# A nanobody against the ribonuclease P protein of Dehalococcoides mccartyi

The starting design was a 119-residue nanobody, modelled with all three CDR loops against the protein component of ribonuclease P from Dehalococcoides mccartyi.

Target sequence: MKQANRLTKREEYSQVLARGGTYIGPLAIMKTLPNNLELSRVGFIVSKKVGGAVERNRAKRILRESLRTTGLKQGWDIVFIARAKAATVKCAEMERVVKHLLGKAQILSKTDEKTSFKTD

Starting nanobody: QVQLQESGGGLVQPGGSLRLSCAASGFTVDESVVYWVRQAPEKGLEWVSTILGQIDLIYYKDSVKGRFTVSRDNAKNTLYLQMNSLKPEDAAQYYCATLDIDGGFLYYRGQGTQVTVSS

Residues are numbered sequentially along each chain, without an antibody numbering scheme. In CDR1, D30 and E31 formed salt bridges with target K48 and K49, while V33 and Y35 met the strand bearing target T22. CDR2 stretched from the target helix carrying S14, L17 and A18, across the hydrophobic I45 and I81, to K48. CDR3 lay against target T22 and I24 and reached K104.

All structures here were predicted, and every change in binding was computed from those interfaces rather than measured. Each variant was compared with the parent sequence, the best design up to that point.

1. The mutation I55Y, in CDR2, ranked far worse than the starting design. The isoleucine had rested on target I45 and I81, whereas the tyrosine variant could not be placed reliably on the target. A long ring with a polar tip was probably a poor match for this hydrophobic patch.

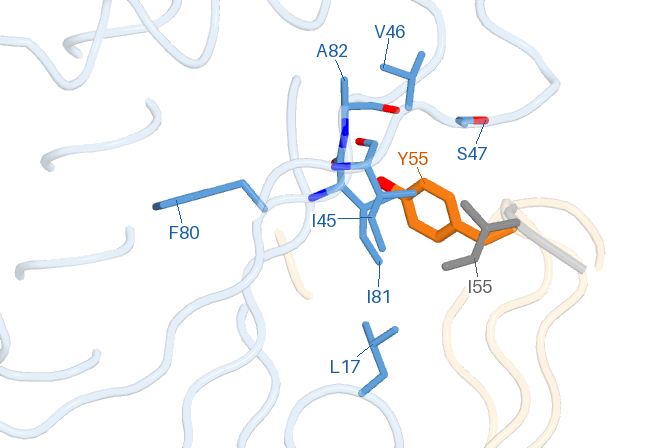
Binder I55Y, with the old side chain in gray, the new one in orange, and target residues including L17, I45 and I81 in blue. Each close-up shows one of several predicted models, with close polar atoms joined by dashes; the text counts only contacts that most of the models share.

2. L57F, also in CDR2, was computed to be favorable and became part of the parent sequence. Leucine had only grazed target L17, but phenylalanine lay against S14, L17 and A18, suggesting that a flat ring covered the helix more fully. Nearby, binder Y59 exchanged its contact with target L17 for a hydrogen bond to Q15, and binder D56 lost its packing against target K48.

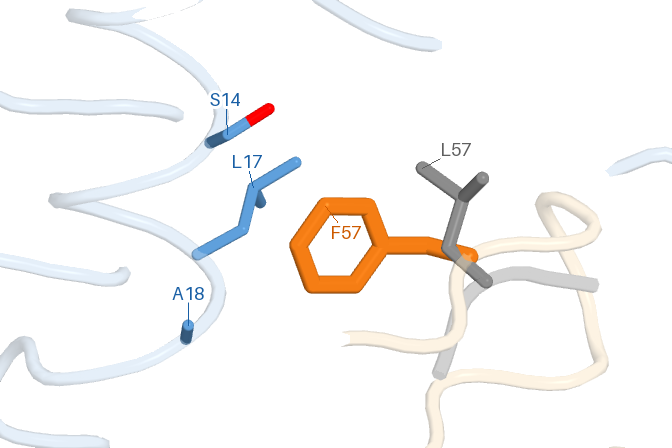
Binder L57F beside target S14, L17 and A18.

3. Y59Q in CDR2, combined with I101T in CDR3, ranked worse. Tyrosine had packed against target S14 and A18 and hydrogen-bonded to Q15; glutamine kept the A18 contact and bonded to S14 instead. Threonine touched target I24, as isoleucine had. Losing the ring may have mattered, but the two effects could not be separated.

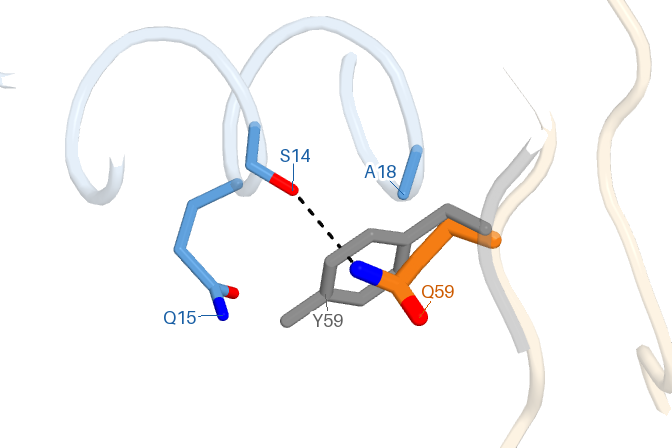
Binder Y59Q with target S14, Q15 and A18.

4. D56E, in CDR2, was computed to be unfavorable. Both acids formed a salt bridge with target K48, so the contacts did not explain the difference. The longer, more flexible glutamate may have been costlier to hold in place.

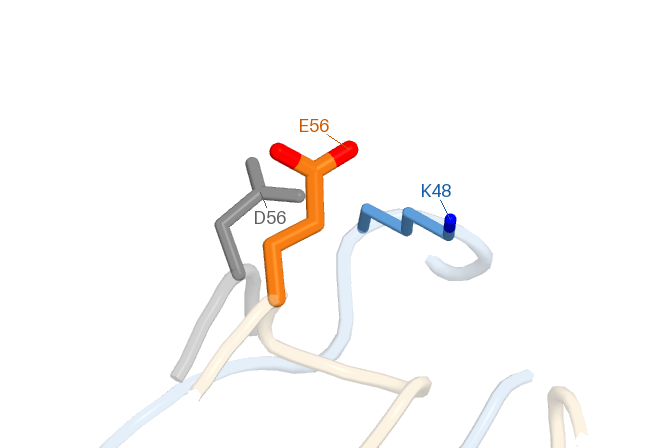
Binder D56E and target K48.

5. With I55T, the design ranked far worse, and no dependable binding pose emerged. In the parent sequence, this CDR2 isoleucine nestled among target L17, I45 and I81. Threonine is similarly branched but smaller and polar. Together with the tyrosine result, this suggested that the patch called for both the size and the hydrophobic character of isoleucine.

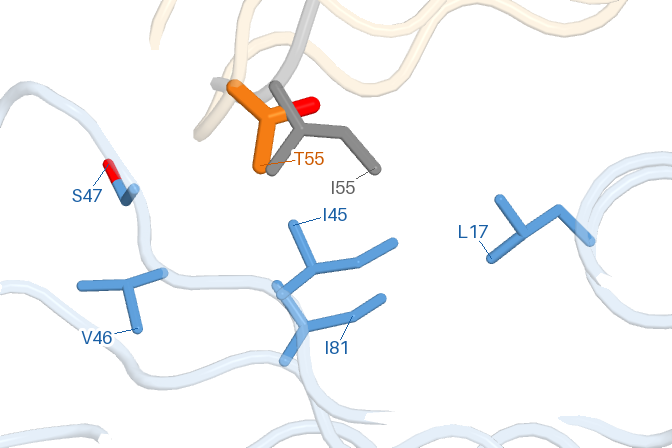
Binder I55T with target residues including L17, I45 and I81.

6. The CDR2 mutation Y59V was computed to be strongly unfavorable. Valine retained target A18 but no longer reached S14 or Q15. Elsewhere, binder Y35 and T50 lost hydrogen bonds to target K31 and A18, and framework W47 came off target R19, despite new packing at target I24 and I29. The tyrosine's reach may have helped seat the surrounding interface.

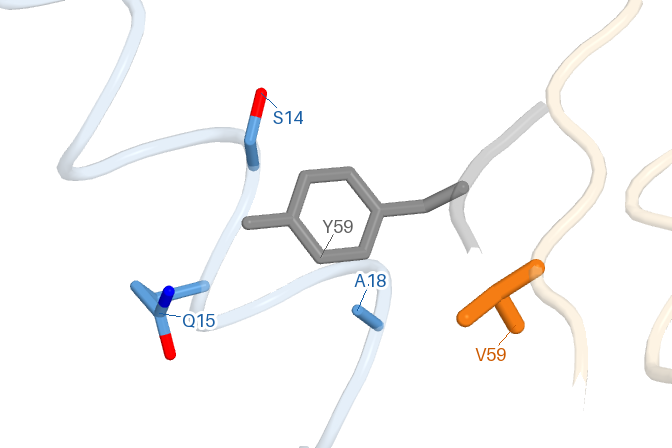
Binder Y59V beside target S14, Q15 and A18.

7. In CDR1, Y35L ranked far worse. Tyrosine had hydrogen-bonded to target T22 and K31, which the shorter, nonpolar leucine side chain cannot do. That loss was a plausible cause, although the variant's placement was too uncertain to read new contacts.

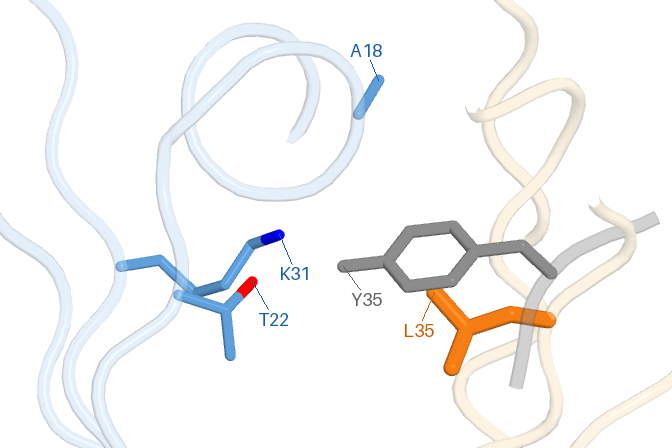
Binder Y35L with target A18, T22 and K31.

8. G103V, in CDR3, was computed to be unfavorable. Although the glycine backbone had bonded to the target in the starting model, it had no consistent contact in the parent sequence, and neither did valine. Contacts therefore offered no explanation; a branched side chain may have restricted the loop's shape.

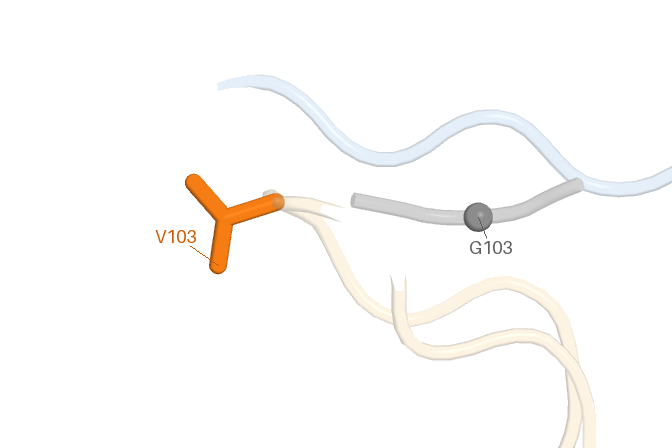
Binder G103V in close-up.

9. The pair D56S in CDR2 and I101W in CDR3 ranked worse. Serine merely brushed target K48, where aspartate had made a salt bridge, and tryptophan found no stable contact to replace isoleucine's packing against target I24. Either loss could have contributed.

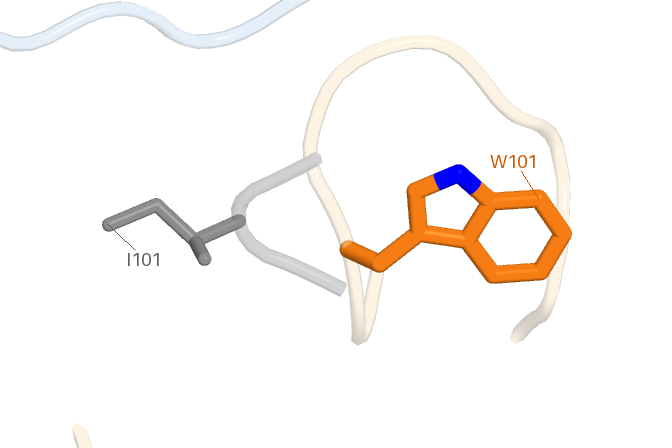
Binder I101W in close-up.

10. F57W, in CDR2, was computed to be strongly unfavorable. Tryptophan touched the same target residues as phenylalanine, S14, L17 and A18, so its own contacts did not account for the drop. Binder Q54 gained a backbone hydrogen bond to target S47, but binder I55 lost contact with target L17, hinting that the larger ring disturbed its neighbors.

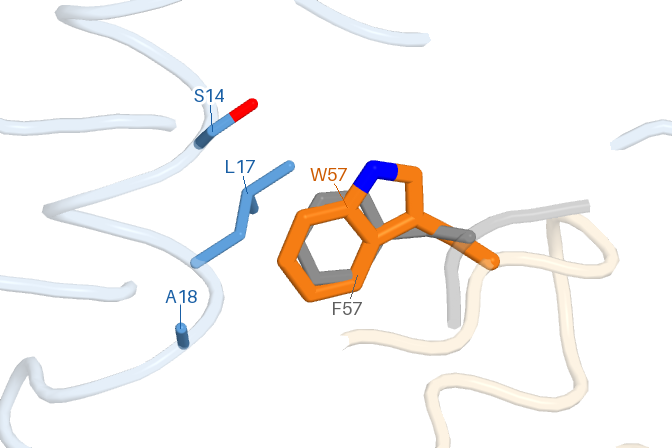
Binder F57W against target S14, L17 and A18.

11. L99I and G103S, both in CDR3, together ranked better and joined L57F in the parent sequence. Isoleucine kept leucine's contact with target T22 and added I24. S103 made a backbone hydrogen bond to target K104, where glycine had lacked a steady partner. Binder G104 also gained a backbone-to-backbone bond with target I24, and binder L52 reached target I81. The loop seemed to fit the target strand more closely, though neither mutation could be credited alone.

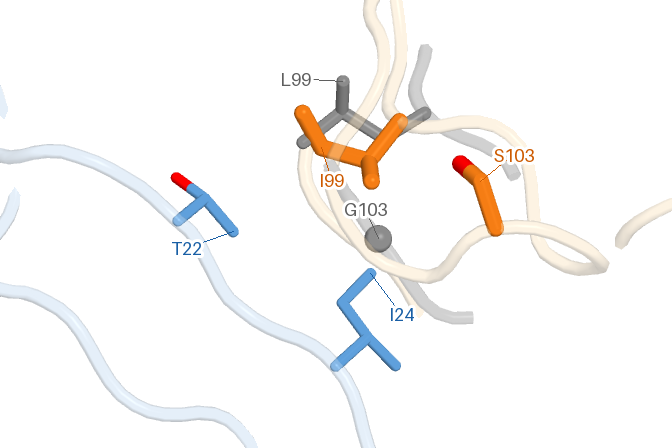
Binder L99I and G103S with target T22 and I24.

12. V33I in CDR1, together with D56G in CDR2, ranked far worse. In the parent sequence, valine rested on target T22, while aspartate both packed against target K48 and paired with its charge. The variant had no trustworthy pose, so this result alone could not show which change mattered more.

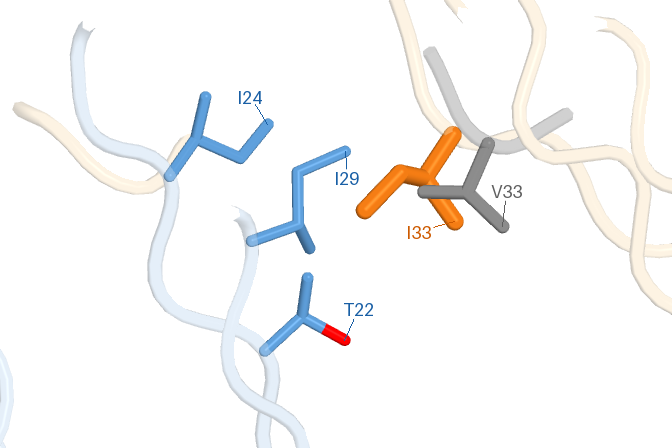
Binder V33I with target T22, I24 and I29.

13. V33I by itself was computed to be unfavorable. Despite being larger, isoleucine only skimmed target T22 and I29. Its CDR1 neighbors also lost contacts: D30 with target K49, E31 with R83, and Y35 with T22. Binder I101 gained packing against target I24, but the extra carbon appeared to have unsettled CDR1.

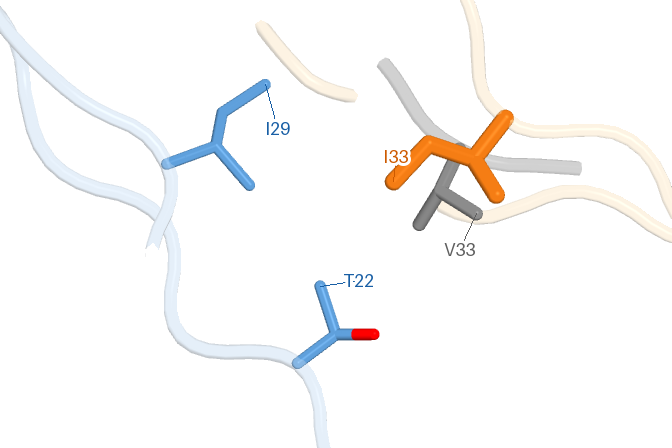
Binder V33I beside target T22 and I29.

14. The CDR2 mutations T50L and F57H were jointly computed to be strongly unfavorable, and the nanobody's position became uncertain. Threonine had packed against target A18 and hydrogen-bonded to its backbone, while phenylalanine covered S14, L17 and A18. Removing the hydroxyl and making the ring more polar could each have spoiled the fit to this helix.

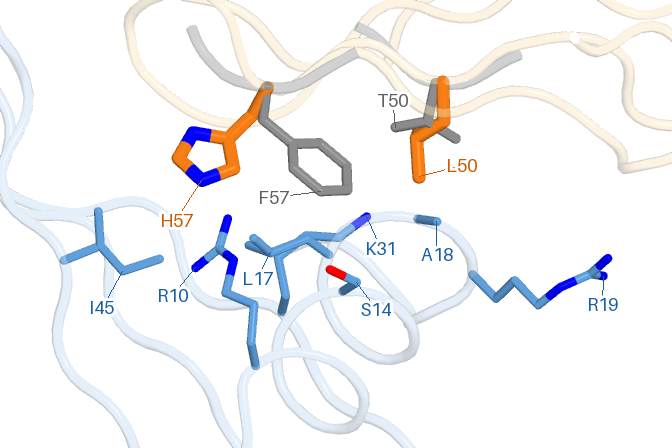
Binder T50L and F57H with target residues including S14, L17 and A18.

15. A variant carrying D56W and Y59W, both in CDR2, ranked far worse. It removed the charge that had paired with target K48 and the tyrosine that had met S14, Q15 and A18. No reliable pose was found, so crowding by the tryptophans remained only a possibility.

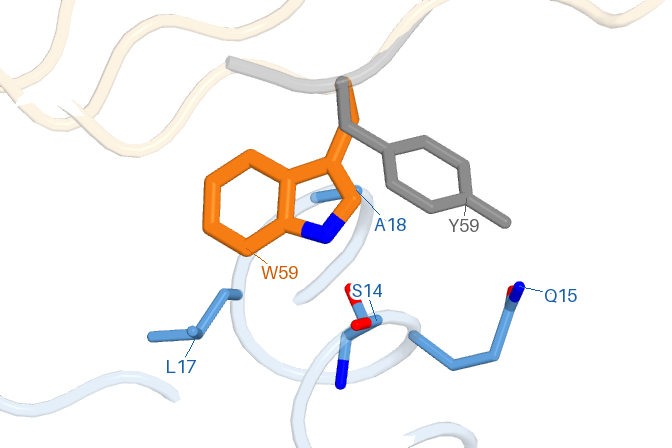
Binder Y59W with target S14, Q15, L17 and A18.

16. T50V, in CDR2, was computed to be strongly unfavorable. Valine has nearly the shape of threonine, with a methyl in place of the hydroxyl. The hydrogen bond and packing to target A18 disappeared, the pose shifted, and valine met L17 instead. Binder D30 and E31 lost packing against target K49, as did W47 against R19, although binder I101 picked up target I24. The hydroxyl probably helped hold the nanobody in register.

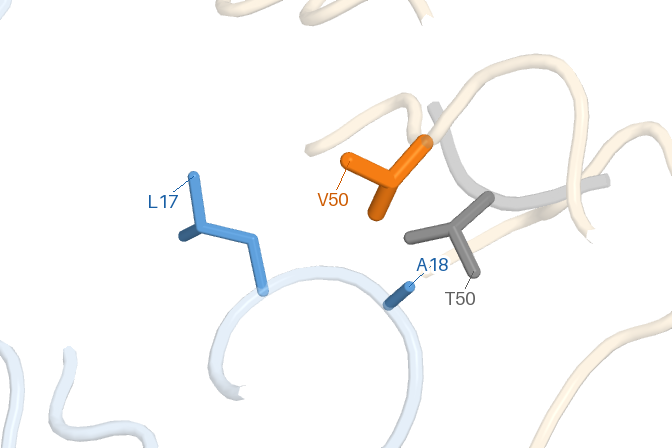
Binder T50V beside target L17 and A18.

17. On its own, D56G ranked far worse. The salt bridge and packing with target K48 were gone, and glycine made no lasting contact. Binder Q54 and Y59 gained contacts, while D30, E31 and L52 lost some. The missing charge and a more flexible CDR2 may both have contributed.

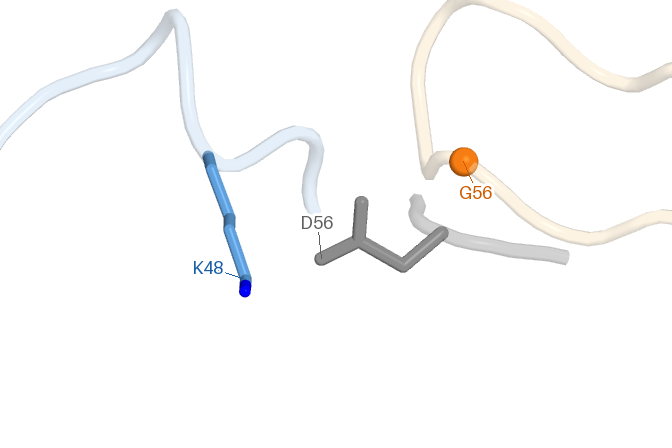
Binder D56G and target K48.

18. L52F in CDR2, with F105Q in CDR3, was computed to be strongly unfavorable. Leucine had fitted against target L17 and I81, and phenylalanine against target Y23 and K104. The variant could not be positioned with confidence; added bulk at the first site, the loss of a ring at the second, or both might have been responsible.

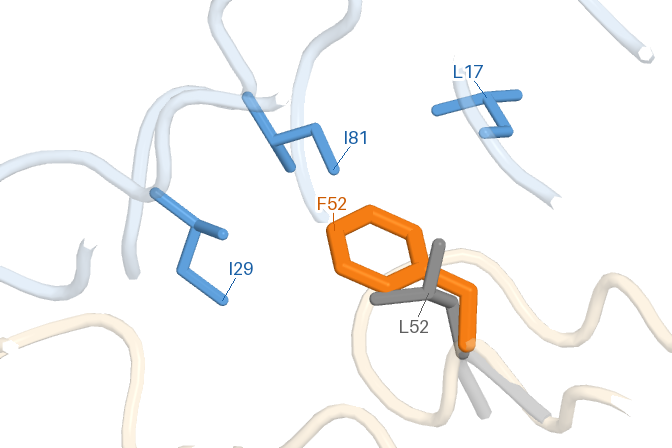
Binder L52F with target L17, I29 and I81.

The best design overall carried L57F, L99I and G103S. It ranked far better than the start, and its interface was predicted with confidence.

Final nanobody: QVQLQESGGGLVQPGGSLRLSCAASGFTVDESVVYWVRQAPEKGLEWVSTILGQIDFIYYKDSVKGRFTVSRDNAKNTLYLQMNSLKPEDAAQYYCATIDIDSGFLYYRGQGTQVTVSS

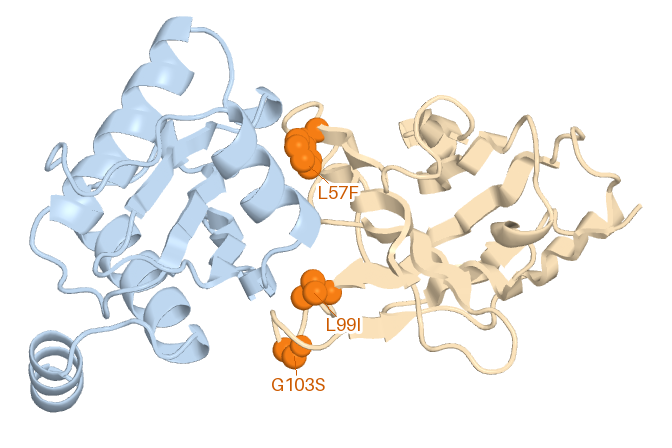
The whole final complex, with the target in pale blue, the binder in pale orange, and side chains that differ from the start as orange spheres.

So what did this target want from a binder? The predictions favored closely sized hydrophobic side chains in CDR2: isoleucine at 55 against target L17, I45 and I81, with L52 alongside, and phenylalanine at 57 over the helix. They favored polar groups at particular places: threonine at 50 for the backbone of target A18, tyrosine at 59 for Q15, tyrosine at 35 for T22 and K31, and aspartate at 56 for K48. Along the target's T22 to I24 strand, they preferred a compact valine at binder position 33 and the combination of I99 and S103.

The predictions argued against extra bulk at binder positions 33, 55 and 57, a polar residue at 55, valine at 103, and nonpolar replacements at 35, 50 and 59. Even conservative exchanges, such as glutamate for aspartate at 56 or valine for threonine at 50, were computed to be unfavorable on this surface.